Student: The target is an IclR-ED domain-containing protein from Halobacteria: MAAGDDIPIGNHTYMHWTSLGKAILAHLSSARRSEIIDQHGLPRGTKRTLTNRNELEDELELIRQQGYATDDEEHLRGVRGVAVPIFDSDQNVVSSIGITGPRTRFQSSYVSKMLKTLEYAKNEIEVQSQYYR

The starting nanobody is: QVQLVESGGGLVQAGGSLRLSCGASGTDGNPNRMGWYRQASGKQRELVASINDEERTHYADSVKGRFTISRDNAKNTVYLQMNSLKPEDTAVYYCKALQKTEDGRLSYWGQGTQVTVSS

The predicted pose of the binder on its target:
Amino acid sequence: MAAGDDIPIGNHTYMHWTSLGKAILAHLSSARRSEIIDQHGLPRGTKRTLTNRNELEDELELIRQQGYATDDEEHLRGVRGVAVPIFDSDQNVVSSIGITGPRTRFQSSYVSKMLKTLEYAKNEIEVQSQYYR
Amino acid sequence: QVQLVESGGGLVQAGGSLRLSCGASGTDGNPNRMGWYRQASGKQRELVASINDEERTHYADSVKGRFTISRDNAKNTVYLQMNSLKPEDTAVYYCKALQKTEDGRLSYWGQGTQVTVSS
């Protein structure tokens, strides 16, 4: 998922619904985040969707500090996800990578294993982008 | 009805310590995540520290090494030990609890407790 210009398309997917989107939103400027939210709103996808701006901002602060985002059935019931942001050499967020799957698989031990995998992949992507940029 | 009650705030000299407590009542078991936020006058509320139901913790960079969050699940209480306090730590400190249920997610906030650190 690319940063900065992500706009919901197709199946009405919004950035605040997913770990992928929230990982990007957390690292956008406050002004850019406000622009996106003002333009698209915070539509509800499930009963767990963050639809209140202040609650979303609290979640994004946690994501910034812990380094990853989670989707706890906020897009689809029965589905969880975890994602990490990808930065360019200037430390601007440019995309995210993540894993989604059935809620029953996403126990805390599995999430911890996936985070290690995602951090390894993130490092490889960020190193490679420096060589080609 | 869920209630979060903070205590332990007050006036303290720079370099001193305070311990904040937040007791939760009316929840369905222990909350999935509890945390401390603070809001200085004229500023946005910011996350200070959080602890989940596996006792994994996170701290804002500005307090790391000085503050410690812990929880006592038997008392349904979260604590923030604040050491080496600085005037910039002056704020209203709020307890937050996040409870995830089969039908959604619920957040609860306490009323806040004032911490004032004098020079």

Tutor: All the structures and outcomes here are computed predictions of the binding interface, not measurements.

Student: With each chain numbered sequentially, does the binder's Glu102Pro variant lose affinity for the target?

Tutor: Yes, predicted affinity is lost, so we keep the starting design. Neither version docks convincingly, which leaves no contacts to explain this CDR3 change.

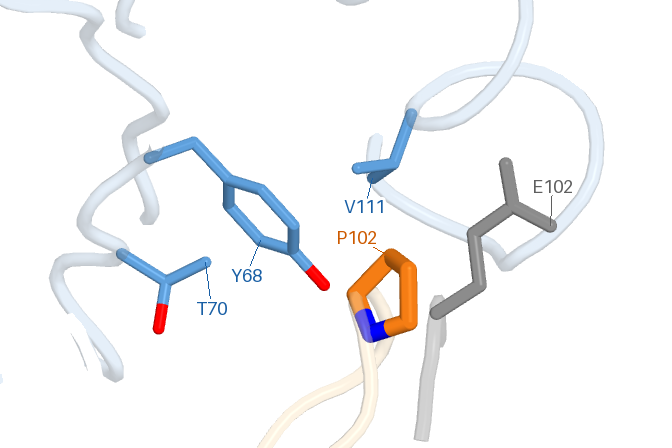
Glu102Pro near target Tyr68, Thr70 and Val111 (blue), with the old side chain (gray) overlaid on the pose of the new (orange). Throughout, dashed lines are the polar contacts of just the one model drawn; only those that persist from model to model count as bonds in the text.

Student: Classify the joint effect of Glu54Asp in CDR2 with Thr101Pro and Gly104Phe in CDR3.

Tutor: Predicted binding is decreased, and the changes are dropped. There is still no reliable placement on the target, and no single change can be blamed.

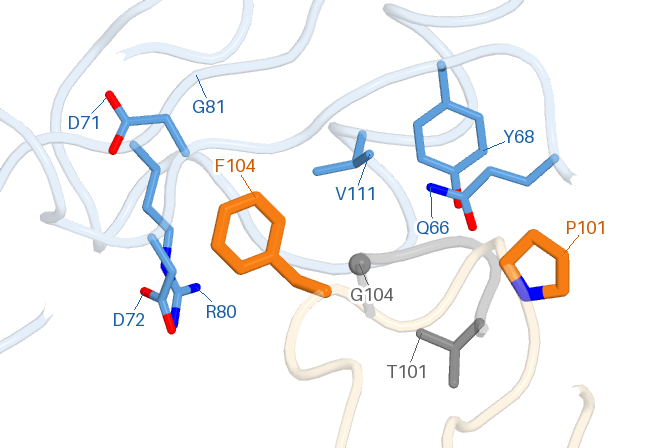
Gly104Phe and Thr101Pro near target Tyr68, Asp72 and Arg80, overlaid in the new pose.

Student: Determine whether binding rises after Pro31Met and Asn32Asp in CDR1, together with Glu54Asp.

Tutor: Yes, it is predicted to rise, and this becomes the working design. The binder now has a well-defined position. Its Asp32 forms a salt bridge with target Arg48, though it also lies near the like-charged target Asp72, and its Asp54 pairs with target Arg80. Met31 makes no consistent contact. The two charge pairs plausibly help, but the three changes share the credit.

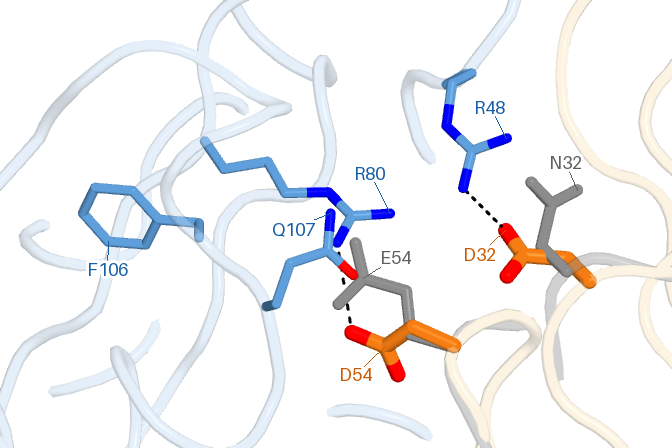
Glu54Asp and Asn32Asp near target Arg48 and Arg80, overlaid in the new pose.

Student: What do Ser50Ile, Asp54Tyr and Arg56Met, all in CDR2, do to affinity?

Tutor: They greatly reduce predicted affinity, so none is kept. Beforehand, Ser50 grazes target Leu62, Asp54 pairs with target Arg80, and Arg56 sits near that same positive charge. Afterward, the docking is uncertain. Losing the acid or crowding position 50 could be responsible.

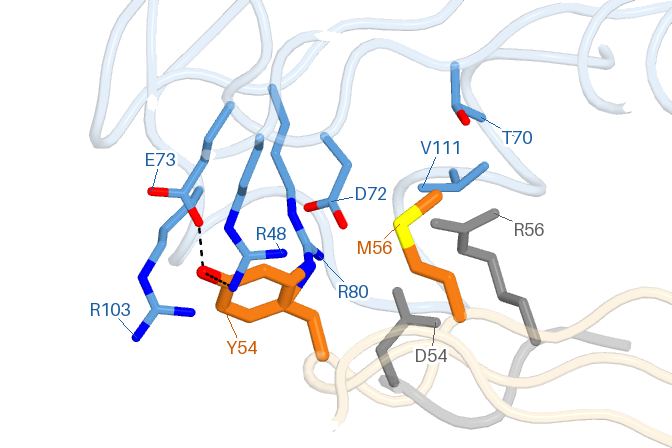
Asp54Tyr and Arg56Met near target Thr70, Asp72 and Arg80.

Student: Tell me whether Asp54Ser improves affinity.

Tutor: No, modelled affinity drops, and Asp54 stays. Serine cannot make the salt bridge to target Arg80, and the variant has no dependable pose. This suggests that the negative charge is useful here.

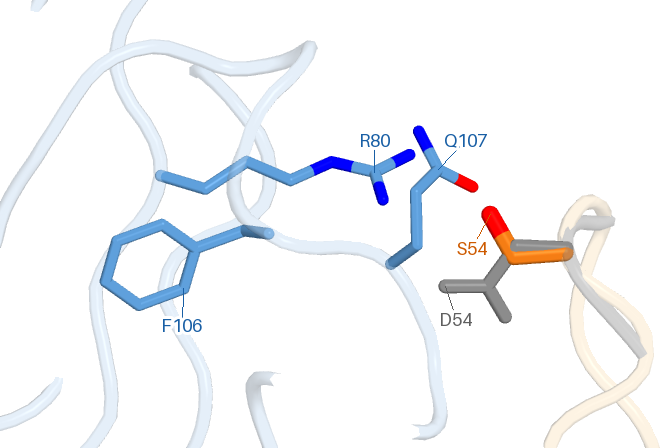
Asp54Ser near target Arg80, Phe106 and Gln107, overlaid in the earlier pose.

Student: Does the CDR3 variant with Arg105Glu, Leu106Val and Ser107Arg lose affinity?

Tutor: Yes, a large loss is predicted, and the working design stands. Binder Arg105 rests against target Arg48 and Leu50, hydrogen-bonds to the Arg48 backbone and forms a salt bridge with Glu74. Binder Ser107 hydrogen-bonds to target Glu55, which Leu106 just brushes. The variant cannot be placed reliably. An acid facing Glu74 or a bulky replacement for serine may disrupt the fit.

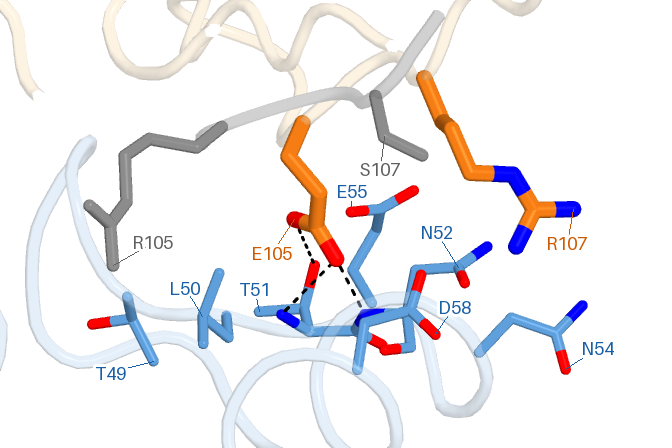
Arg105Glu and Ser107Arg near target Leu50, Glu55 and Asp58.

Student: Is binding increased, decreased or unchanged by Arg105Tyr alone?

Tutor: Sharply decreased in the prediction, so Arg105 stays. No clear binding position remains. Tyrosine can pack and hydrogen-bond, but it offers target Glu74 no positive charge. That pairing seems worth the cost of having arginine near target Arg48.

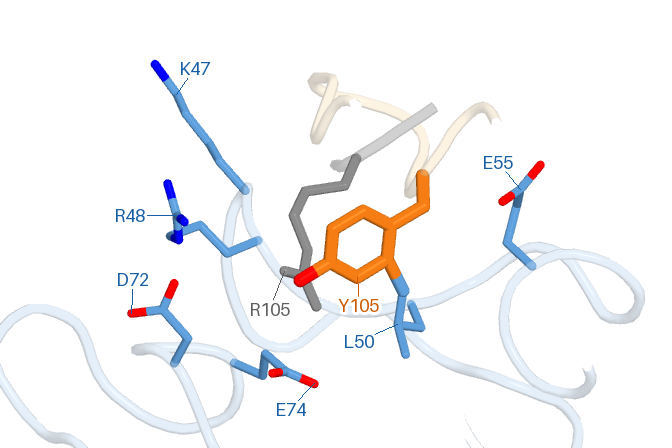
Arg105Tyr near target Arg48, Leu50 and Glu74.

Student: Determine whether binding rises after Arg33Phe in CDR1.

Tutor: No, computed binding falls steeply, and we retain Arg33. It forms a salt bridge with target Glu59 and lies against Leu62, whereas the phenylalanine variant finds no settled pose. A ring might suit the leucine, but apparently cannot make up for the charge pair.

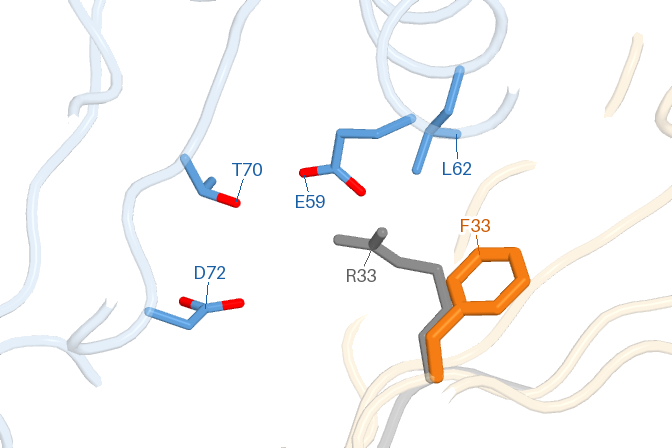
Arg33Phe near target Glu59 and Leu62, overlaid in the earlier pose.

Student: What does Arg56Tyr in CDR2 do to affinity?

Tutor: It greatly reduces expected affinity, so Arg56 remains. This arginine sits near target Arg80, and removing a like charge might seem helpful, yet the docking becomes unreliable. The contacts do not explain the result.

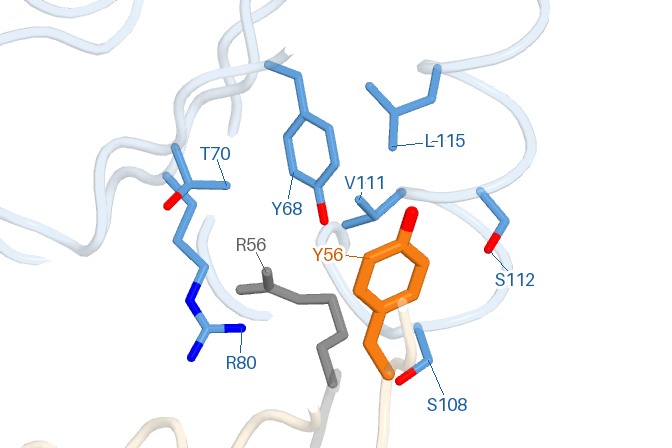
Arg56Tyr near target Tyr68, Arg80 and Ser112.

Student: Tell me whether His58Ser in CDR2 improves affinity.

Tutor: Yes, predicted affinity improves greatly, making this the working design. His58 packs against target Leu62, Gln65 and Gln66 and hydrogen-bonds to Gln65. Serine keeps the glutamine contacts, gives up Leu62, and the binder shifts.

Its framework Leu47 now meets target Glu61 and makes a backbone hydrogen bond to Gln65, while its Asp54 settles against target Ser108. Binder Asp32 loses its bridge to Arg48, but two like-charge encounters also vanish: Asp32 with target Asp72, and binder Lys100 with target Arg48. The smaller side chain probably allows a better overall fit.

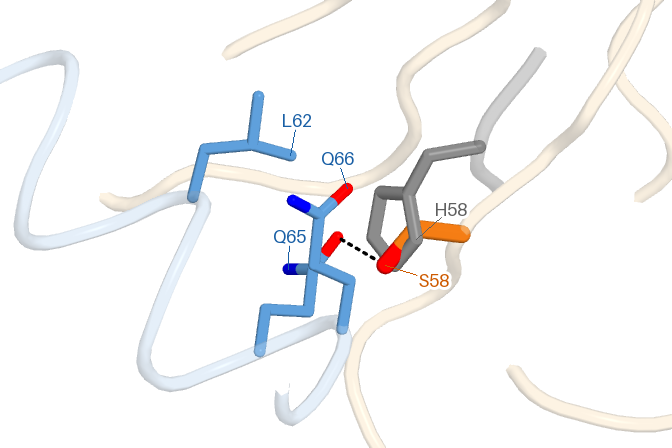
His58Ser near target Leu62, Gln65 and Gln66.

Student: Does the Lys100Asp variant in CDR3 lose affinity?

Tutor: Yes, the predicted loss is large, and the change is discarded. Lysine lies against target Arg48 and Asp72, forming a salt bridge with Asp72. Aspartate bridges to Arg48 instead, but puts a negative charge beside Asp72. That repulsion may outweigh the new pairing.

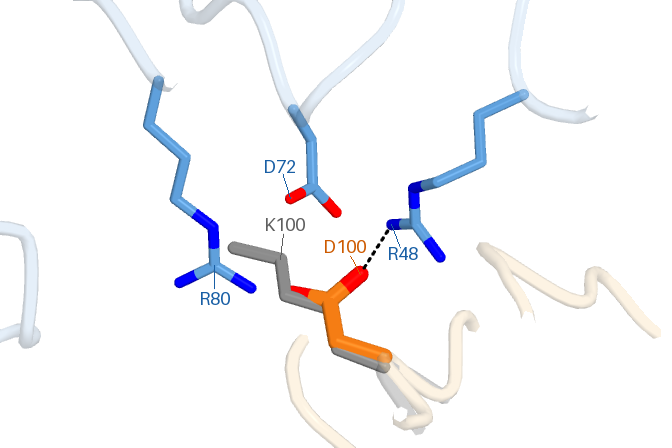
Lys100Asp near target Arg48, Asp72 and Arg80, overlaid in the new pose.

Student: Classify the effect of Lys100Leu on binding.

Tutor: Increased in the prediction, so Leu100 joins the working design. Leucine still packs against target Asp72 without the salt bridge, and binder Arg56 gains a hydrogen bond to target Tyr68. Lysine's bridge therefore looks dispensable. With opposite target charges nearby, a neutral side chain may fit best because it repels neither.

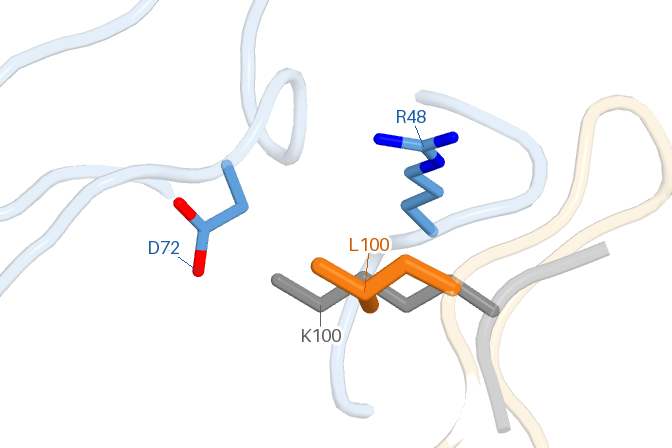
Lys100Leu near target Arg48 and Asp72.

Student: Determine whether binding rises after Asn30Thr, Glu55Gly and Gly104Ser, one in each CDR.

Tutor: No, modelled binding stays about flat, and the working design is unchanged. Binder positions 30 and 55 have no lasting target contact before or after, and either residue at 104 only skims target Lys47 and Arg48.

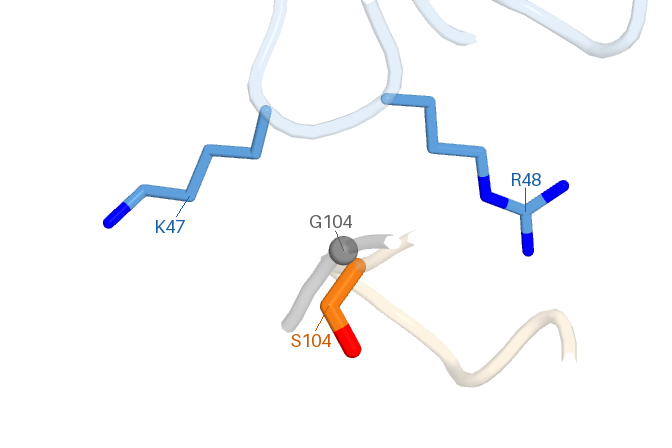
Gly104Ser near target Lys47 and Arg48.

Student: What does Gly29Ser in CDR1 do to affinity?

Tutor: It leaves predicted affinity essentially alone and is not carried forward. Neither residue consistently reaches the target, which probably accounts for that.

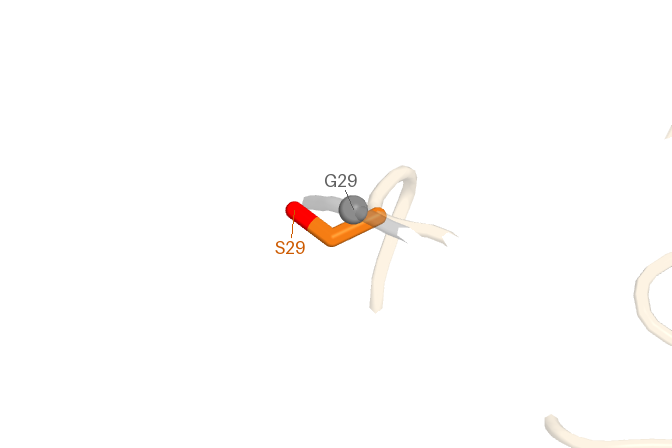
Gly29Ser, with no target residue close enough to show.

Student: Tell me whether Tyr59Trp in CDR2, with Lys96Asp and Gly104Thr in CDR3, improves affinity.

Tutor: No, computed affinity drops a long way, and all three are set aside. In the working design, the Tyr59 backbone hydrogen-bonds to target Gln65, Lys96 forms salt bridges with target Glu55 and Asp58, and Gly104 lightly touches target Lys47 and Arg48. The variant has no trustworthy pose. Reversing a charge beside two acids is the likeliest cause, though no variant isolates it.

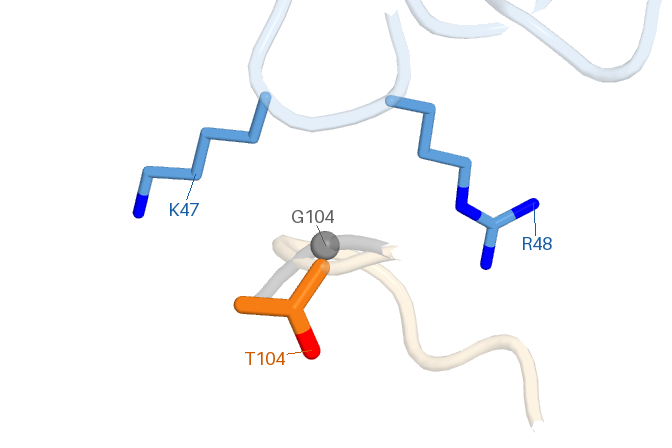
Gly104Thr near target Lys47 and Arg48, overlaid in the earlier pose.

Student: Which design comes out best overall?

Tutor: The one carrying Pro31Met, Asn32Asp, Glu54Asp, His58Ser and Lys100Leu. It is predicted to bind far better than the start, with a confidently modelled interface.

Its sequence is: QVQLVESGGGLVQAGGSLRLSCGASGTDGNMDRMGWYRQASGKQRELVASINDDERTSYADSVKGRFTISRDNAKNTVYLQMNSLKPEDTAVYYCKALQLTEDGRLSYWGQGTQVTVSS

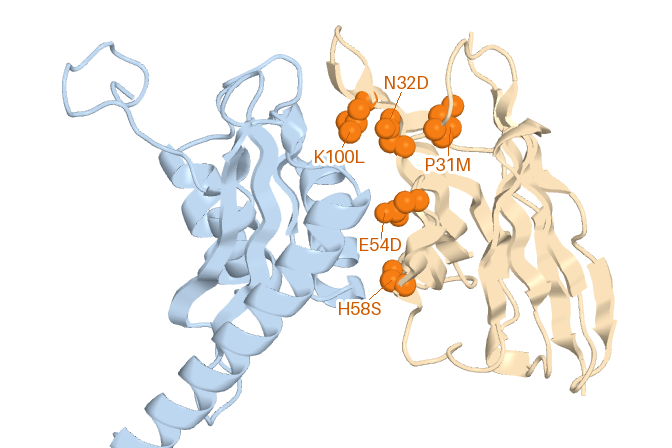
The final complex, with the target pale blue, the binder pale orange and side chains that differ from the start as orange spheres.

Student: What does this target want from a binder?

Tutor: The predictions favor positive side chains facing the target's acidic helix. In the final complex, binder Arg33 pairs with Glu59, framework Arg45 with Asp58, and Lys96 with Glu55 and Asp58. Binder Arg105 reaches both Glu59 and the loop residue Glu74 while lying against Arg48 and Leu50.

Around these, they favor a small polar residue at binder position 58, facing target Gln65 and Gln66, and a neutral leucine at 100, against target Asp72. Aspartate is preferred to serine at 54, although its final contact is with target Ser108 rather than Arg80. Arginine is preferred to tyrosine at 56, where it ends up hydrogen-bonding to target Tyr68 and Ser112. Binder Leu47 adds packing along the helix, Ser107 hydrogen-bonds to target Glu55, and Tyr59 and Thr101 contribute through their backbones.

The predictions argue against swapping the arginines at 33, 56 or 105 for aromatic residues, and against an acid at 100. Acids at 96 and 105 also look unfavorable, though that evidence comes only from combined changes.